The starting design is an antibody Fv that sits against the loops and neighbouring strands of acylphosphatase from Bifidobacterium.

Target sequence: MMSDEIIRVHAVVTGMVQGVGFRYFVVMKTRSIGGLSGWVRNRYDGSVEVEAQGPRGSVAQLISALKVGPRWSQVEHVQVREIPTEGDDGAGMGDGAGSKRGFRAGGGSRRAAEQADSFRVYPDA

Starting design: VH: QVQLVQSGAEVKKPGASVKVSCKAFGYTFTGYNIHWVRQAPGQGLEWVGWIYPGNGDTKYAQKFQGRVTMTRDTSISTAYMELSRLRSDDTAVYYCARIVQYGEYFGLDVWGQGTMVTVSS VL: DIQMTQSPSSVSASVGDRVTIACRASQDISKYLNWYQQRPGKAPQLLIYAASTLQSGVPSRFSGSGSGTDFTLTINSLQPEDFATYYCQQEYTSYLTFGGGTKLEIK

In silico complex, binder last:
Amino acid sequence: MMSDEIIRVHAVVTGMVQGVGFRYFVVMKTRSIGGLSGWVRNRYDGSVEVEAQGPRGSVAQLISALKVGPRWSQVEHVQVREIPTEGDDGAGMGDGAGSKRGFRAGGGSRRAAEQADSFRVYPDA
Amino acid sequence: QVQLVQSGAEVKKPGASVKVSCKAFGYTFTGYNIHWVRQAPGQGLEWVGWIYPGNGDTKYAQKFQGRVTMTRDTSISTAYMELSRLRSDDTAVYYCARIVQYGEYFGLDVWGQGTMVTVSS
Amino acid sequence: DIQMTQSPSSVSASVGDRVTIACRASQDISKYLNWYQQRPGKAPQLLIYAASTLQSGVPSRFSGSGSGTDFTLTINSLQPEDFATYYCQQEYTSYLTFGGGTKLEIK
């Protein structure tokens, strides 16, 4: 089990979780934990949806925080699944390898994970 | 300018129901909880409950559970509070108020003008 | 439910006085405490949030302090427009509760 491995998860938080400051709570927790990128949004079905990428230990801390939620919330369930990482898998798993030799001129498309340590609030869906 | 405008005064008999409206102006209605707070003549403030207009979720004070229903119509930016099986001690001014978030903190920053509901035989 | 107890229930004071109003929570509510001012015949207005932070437009003669269970609102150099009833209110839980109010009367 590799606590330093970079993973990405998709989480759906159900319960009384909207109108309770949940999205702010997620953003502040990711900043407190550090090393996480991703986003949070309200879903029209009343749940809060989160994608988070970072070291396995940091992602685990975020998931633990989601199970608690902010003080106004009542979290009933957090459904989590691992999904493919974004943006950083072409350069090596965060070991600092940088650009590969032989990369074509222009470096190809720059991945969304270039916004490391950023966590966004997305529009409702 | 942010503003909440409530429906007019109501006079009701015991056992009836009343529905008070609260129309929001100047902000995104679906983004902020609306709280209902009442005040009997000469008495303090009593929290009734809140609705989140974005999804319709509600919480009610235990004392009103089973007698109060909060709803909204997002097409006209209006929240409603309906109180059933009225008693004389439900005579009060009923306020709606918007909750706002200051980081992790919340406050009721904008209040409607109040709706007097009088319950008498 | 979290009970909020205010004291005194009323106070008489003169213009220029310093007035202190107490609010006690039935459990630790950290700094999740608001103060409201209600002038006669008017809706309440938010005065202080987060125990000590003044709402925009509130005069600096108002201050709030406390954390946990014990909170105070202080009005320095009381003015005629401060004649009102003051309420504390916890927002630690989403089931809000208000204190009983303190009526400030100007002599």
């Amino acid at each position: 089990m590799m606590s330093d491995e970079i993973i990405r998860v998709h989480a759906v938080v159900t319960g009384m979780v909207q109108g309770v400051g949940f999205r702010y709570f997620v953003v502040m927790k990711t900043r407190s934990i550090g090393g996480l990128s991703g986003w949070v949004r309200n879903r029209y079905d009343g749940s809060v949806e989160v994608e988070a990428q970072g070291p396995r230990g940091s992602v685990a801390q975020l998931i633990s925080a989601l199970k608690v939620g902010p003080r106004w919330s009542q979290v009933e369930h957090v459904q989590v699944r691992e999904i493919p990482t974004e943006g950083d898998d072409g350069a090596g798993m965060g070991d600092g390898a940088g650009s590969k030799r032989g990369f074509r001129a222009g470096g190809g498309s720059r991945r969304a994970a270039e916004q490391a340590d950023s966590f966004r609030v997305y529009p409702d869906a | 300018q942010v503003q909440l405008v409530q429906s007019g005064a109501e006079v009701k008999k015991p056992g009836a129901s009343v529905k008070v409206s609260c129309k929001a102006f100047g902000y995104t209605f679906t983004g902020y909880n609306i709280h209902w707070v009442r005040q009997a003549p000469g008495q303090g403030l009593e929290w009734v409950g809140w609705i989140y207009p974005g999804n319709g979720d509600t919480k009610y004070a235990q004392k009103f559970q089973g007698r109060v229903t909060m709803t909204r119509d997002t097409s006209i930016s209006t929240a409603y509070m309906e109180l059933s099986r009225l008693r004389s001690d439900d005579t009060a001014v009923y306020y709606c108020a918007r909750i706002v978030q200051y980081g992790e903190y919340f406050g009721l920053d904008v209040w409607g003008q109040g709706t007097m509901v009088t319950v008498s035989s | 439910d979290i009970q909020m107890t205010q004291s005194p229930s009323s106070v008489s004071a003169s213009v220029g006085d310093r007035v202190t109003i107490a609010c006690r929570a039935s459990q630790d509510i950290s700094k999740y405490l608001n103060w409201y001012q209600q002038r006669p015949g008017k809706a309440p207005q938010l005065l202080i949030y987060a125990a000590s932070t003044l709402q925009s437009g509130v005069p600096s003669r108002f201050s709030g302090s406390g954390s946990g269970t014990d909170f105070t609102l202080t009005i320095n150099s009381l003015q005629p427009e401060d004649f009102a009833t003051y309420y504390c209110q916890q927002e630690y839980t989403s089931y809000l509760t208000f204190g009983g109010g303190t009526k400030l009367e100007i002599k």

Binder residues are marked VH or VL and numbered sequentially along each chain; unmarked residues belong to the target. All structures and outcomes here are computed predictions, not measurements.

The Fv covers two patches. In one, target W72 lies against VH I99, VH F106, VL S94 and VL L96, while its neighbour R71 rests on VL Y32 and forms a salt bridge with VL E91. Backbone hydrogen bonds from both CDR3 loops also hold this patch.

In the other, VH W50, VH D57 and VH K59 gather around M16, and VH Y52 covers Q18 and G19. VH N55 hydrogen-bonds to Q18, and VH N33 to the backbone of G19.

## Mutant 1: VL T93V

VL T93V is evaluated for its effect on binding, and the predicted call is neutral. This CDR-L3 residue hydrogen-bonds to W72 through its backbone, which valine does too. The two side chains are similar in shape, and threonine's hydroxyl appears dispensable. Elsewhere, VH K59 loses contact with M16 at no evident cost. The start remains the best design so far.

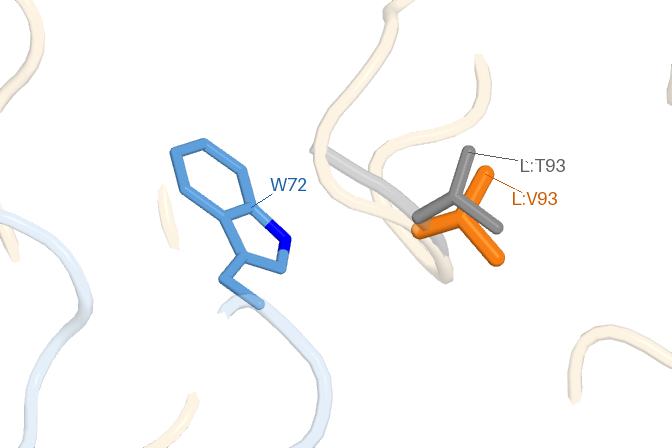
VL T93V beside target W72, with the old side chain gray, the new one orange and target residues blue. Each close-up shows one of several predicted models, with close polar atoms joined by dashes; some don't hold up in repeat predictions, and the text doesn't count them.

## Mutant 2: VH I99W

Should VH I99W be adopted, the target is expected to be held far more weakly. The CDR-H3 isoleucine lies against W72, and a plausible reading is that a bulky indole cannot fit in its place. The mutant has no reliable modelled placement, so its contacts cannot confirm this. Isoleucine stays.

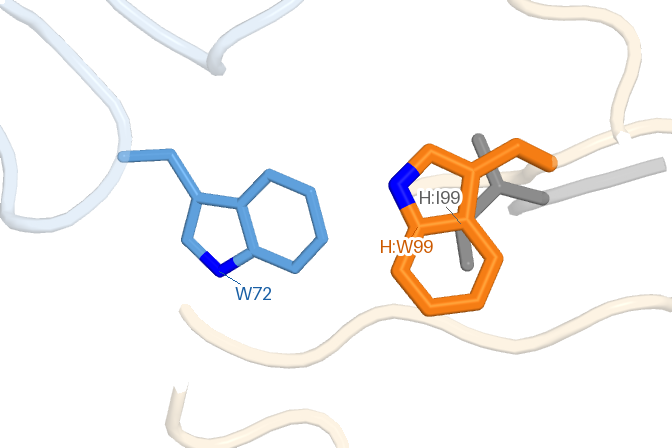
VH I99W shown with target W72.

## Mutant 3: VL E91D/S94I

When VL E91D/S94I is introduced, the predicted complex is far weaker. In CDR-L3, VL E91 supplies the salt bridge to R71 and backbone hydrogen bonds to R71 and W72, while VL S94 touches W72. Aspartate keeps the charge with less reach, and isoleucine adds branched bulk. Either could disturb the fit, but the mutant's pose is too uncertain to interpret and the swaps come together. Neither is kept.

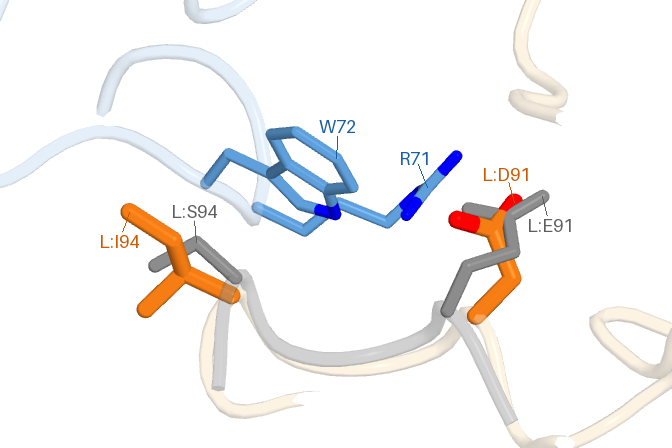
VL E91D/S94I laid onto the earlier design's pose, with target R71 and W72.

## Mutant 4: VH N33Q

The computed binding verdict on VH N33Q is an improvement. The CDR-H1 asparagine hydrogen-bonds to the backbone of G19. Glutamine preserves that bond and also reaches W72, so its extra methylene probably helps by letting one side chain engage both patches. This mutant becomes the best design so far.

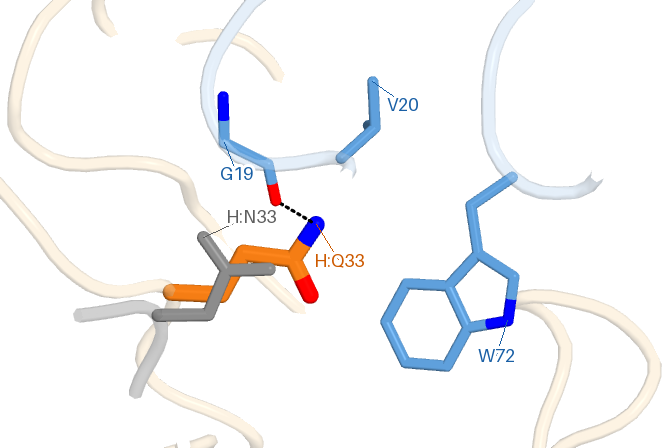
VH N33Q among target G19, V20 and W72.

## Mutant 5: VH Y52V

Grafting VH Y52V onto the best design so far greatly loosens its predicted grip. The CDR-H2 tyrosine covers Q18 and G19, whereas valine only grazes Q18. VH N55 also loses its hydrogen bond to Q18, and new packing of VH Q33 against G19 does not compensate. Glycine leaves the target backbone accessible, which likely suits a broad ring better than a short branch. Tyrosine is retained.

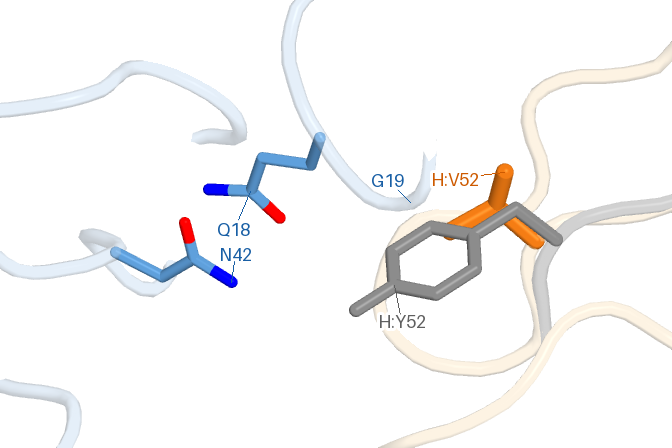
VH Y52V with target Q18, G19 and N42.

## Mutant 6: VH F106G

For VH F106G, the predicted effect on binding is strongly unfavorable. The CDR-H3 phenylalanine presses against W72; glycine makes no lasting target contact, and the Fv takes a different pose. Removing the ring takes away nonpolar surface and may also make the loop more flexible. The swap is dropped.

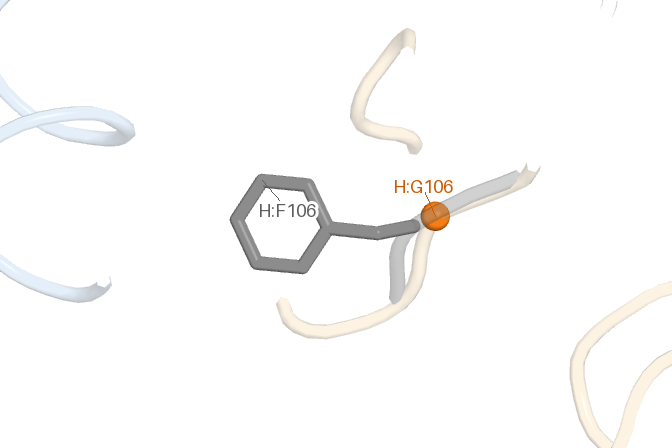
VH F106G with the old binder laid onto the new pose and no target residue close enough to draw.

## Mutant 7: VL Y32Q

Should VL Y32Q be adopted, the model has the target held more weakly. The CDR-L1 tyrosine lies against R71, and aromatic faces are good partners for arginine's flat, charged end. With glutamine, the Fv sits differently and this position merely brushes K67 and H77. A flexible polar amide seems a poor support for R71, so tyrosine remains.

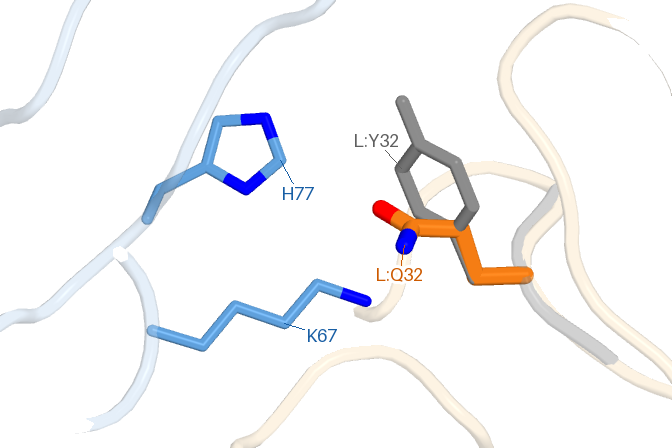
VL Y32Q with the old binder laid onto the new pose, near target K67 and H77.

## Mutant 8: VH G107A/VL Y95L

When VH G107A/VL Y95L is introduced, the modelled complex is tighter. Neither position, in CDR-H3 and CDR-L3 respectively, touches the target consistently before or after, so contacts do not explain the gain. Alanine might restrain its loop, or leucine might settle better within the Fv, but neither swap can be credited alone. Both join VH N33Q in the best design so far.

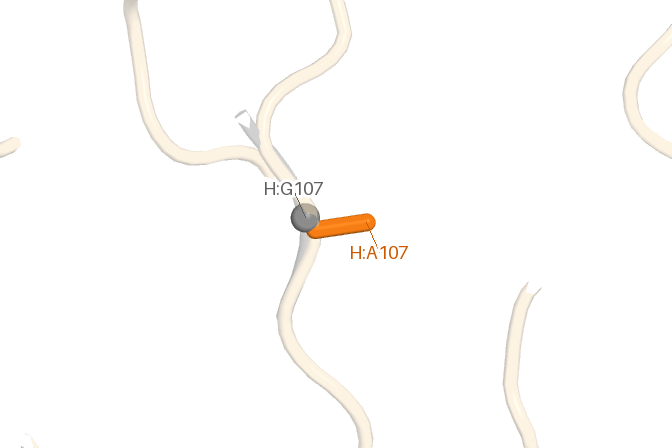
VH G107A, with no target residue near enough to show.

## Mutant 9: VH W50Y

The verdict on VH W50Y is that predicted binding holds steady. The CDR-H2 tryptophan rests against M16, which the smaller tyrosine scarcely reaches. Close packing here therefore seems to contribute little, at least while an aromatic ring remains. With no gain, tryptophan stays.

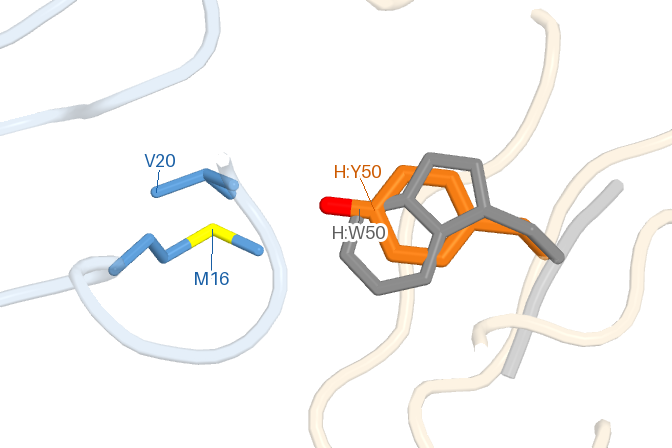
VH W50Y alongside target M16 and V20.

## Mutant 10: VL S94P

Grafting VL S94P onto the best design so far leaves its computed grip about the same. Serine and proline both sit against W72. Proline has no hydroxyl and restricts the backbone, which suggests that this part of CDR-L3 can spare the polar group and tolerate a compact ring. Serine is carried forward.

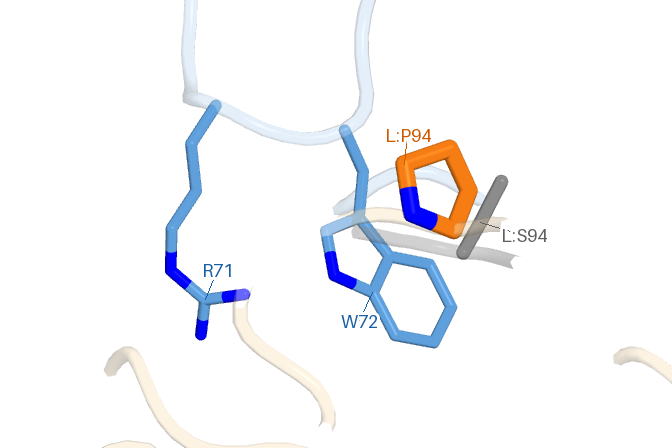
VL S94P next to target R71 and W72.

## Mutant 11: VH F106Y/VL S94I

VH F106Y/VL S94I is assessed for binding, and the prediction is unfavorable. In the best design so far, VH F106 contacts V20 as well as W72. Tyrosine lies against R71 and W72 and adds hydrogen bonds to the backbone of V20 and G21. VL I94 keeps serine's contact with W72, while VH D57 loses M16.

Extra hydrogen bonds need not help, since a buried polar group must give up its bonds to water. Isoleucine could also crowd W72. The two effects cannot be separated, and neither swap is kept.

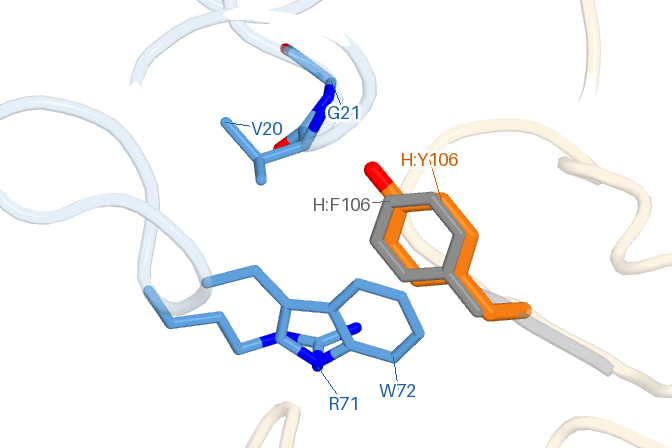
VH F106Y with target V20, G21, R71 and W72.

## Mutant 12: VL Y32L

Should VL Y32L be adopted, the target is predicted to be held about equally tightly. Leucine lies against R71 just as tyrosine does. Set beside the loss with glutamine, this suggests that the position needs a substantial nonpolar surface, which need not be aromatic. The best design so far keeps tyrosine.

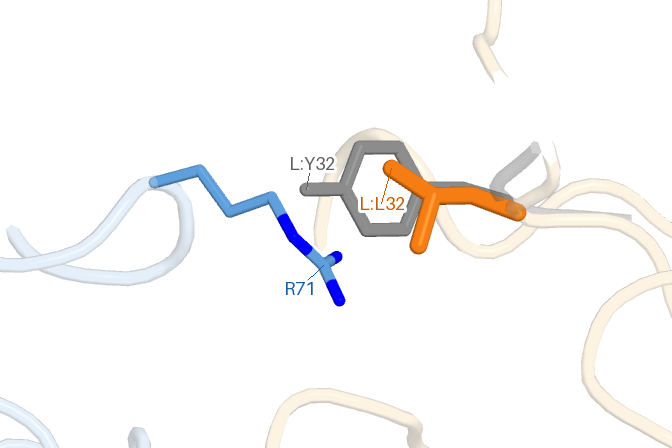
VL Y32L beside target R71.

## Mutant 13: VH Q101Y/F106Y

With VH Q101Y/F106Y introduced, the computed complex is far weaker. VH Q101 only skims G21 and Y24, and its replacement settles against G21. VH Y106 keeps the V20 and W72 contacts, adds R71 and hydrogen-bonds to the backbone of V20. However, the pose shifts, and both VH W50 and VH D57 come away from M16.

Local gains in CDR-H3 may thus come at the expense of the wider fit. Both mutants carrying VH F106Y fare poorly, though neither isolates it. This pair is dropped.

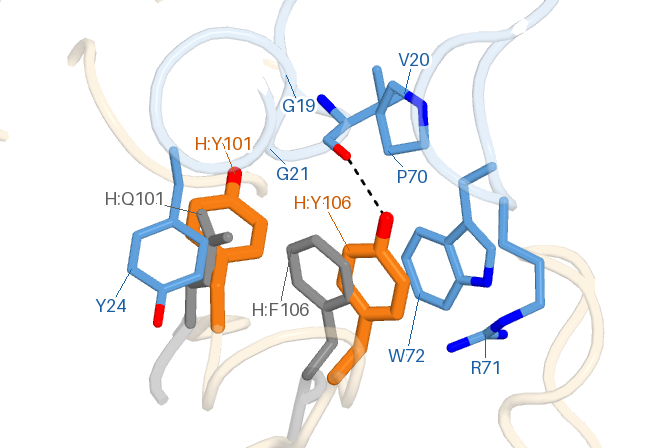
VH Q101Y/F106Y amid target G19, V20, G21, Y24, P70, R71 and W72.

## Mutant 14: VH Y32H

For VH Y32H, the predicted verdict is improved binding. This CDR-H1 position has no persistent target contact as either tyrosine or histidine, so the contacts offer no explanation. It adjoins VH Q33, and an indirect effect on that loop is possible. The swap enters the best design so far.

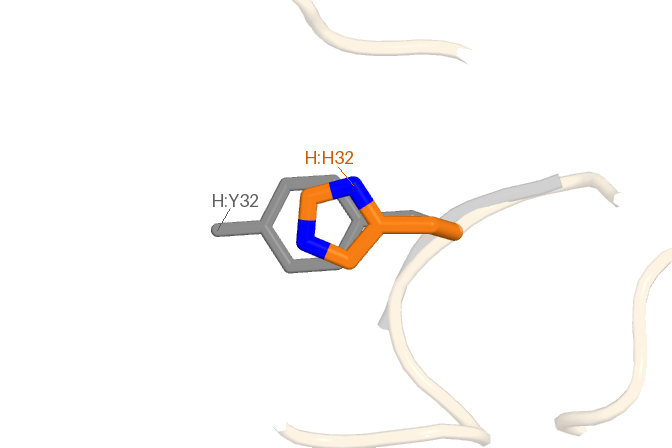
VH Y32H, with no target residue close enough to appear.

## Mutant 15: VH H35F/I99Y

Grafting VH H35F/I99Y onto the best design so far sharply loosens its modelled grip. In CDR-H1, phenylalanine turns histidine's glancing touch on W72 into fuller contact, and VH Y99 still meets W72 as isoleucine does. Elsewhere, VH D57 loses M16. Two enlarged side chains may overfill the space around W72, which would agree with VH I99W, although the blame cannot be divided here. Neither is kept.

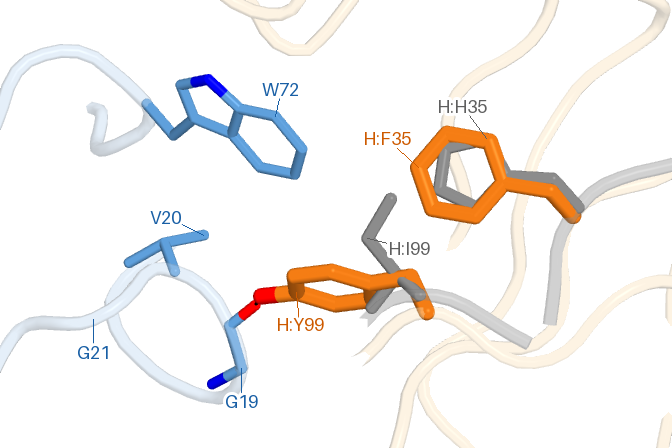
VH H35F/I99Y with target G19, V20, G21 and W72.

## The resulting design

The best design overall is mutant 14, which carries VH Y32H/N33Q/G107A and VL Y95L. Its predicted binding is far better than that of the start, and its interface is modelled with confidence.

Final design: VH: QVQLVQSGAEVKKPGASVKVSCKAFGYTFTGHQIHWVRQAPGQGLEWVGWIYPGNGDTKYAQKFQGRVTMTRDTSISTAYMELSRLRSDDTAVYYCARIVQYGEYFALDVWGQGTMVTVSS VL: DIQMTQSPSSVSASVGDRVTIACRASQDISKYLNWYQQRPGKAPQLLIYAASTLQSGVPSRFSGSGSGTDFTLTINSLQPEDFATYYCQQEYTSLLTFGGGTKLEIK

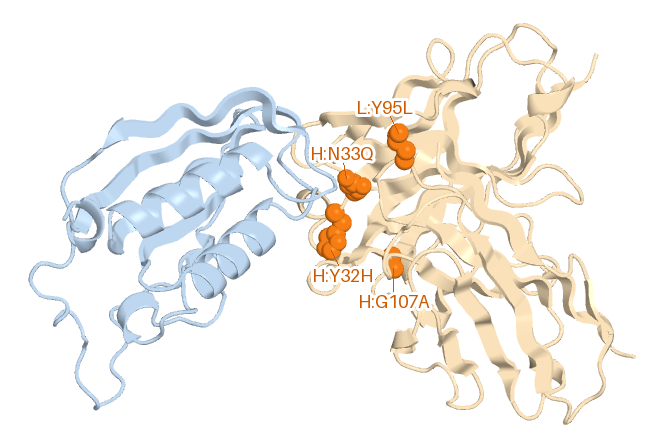
The whole final complex, with the target pale blue, the binder pale orange and side chains that differ from the start as orange spheres.

## What this target wants

The predictions favor a binder that surrounds W72 without crowding it, using a phenyl ring at VH 106 and a moderate aliphatic side chain at VH 99. Compact serine or proline suits VL 94. Beside R71, they favor tyrosine or leucine at VL 32 and support keeping the VL E91 salt bridge, although that residue is never changed alone.

Along Q18 and G19, they favor a broad ring at VH 52, with VH N55 hydrogen-bonding nearby, and glutamine at VH 33 to link G19 with W72. VH 50 accepts tyrosine and VL 93 accepts valine. Away from direct contact, histidine at VH 32 and the pairing of VH A107 with VL L95 are preferred.

The predictions argue against stripping the rings from VH 52 or VH 106, placing glutamine at VL 32, or putting a large aromatic at VH 99. They also disfavor the combinations that add contacts near W72 while CDR-H2 loses some of its hold on M16.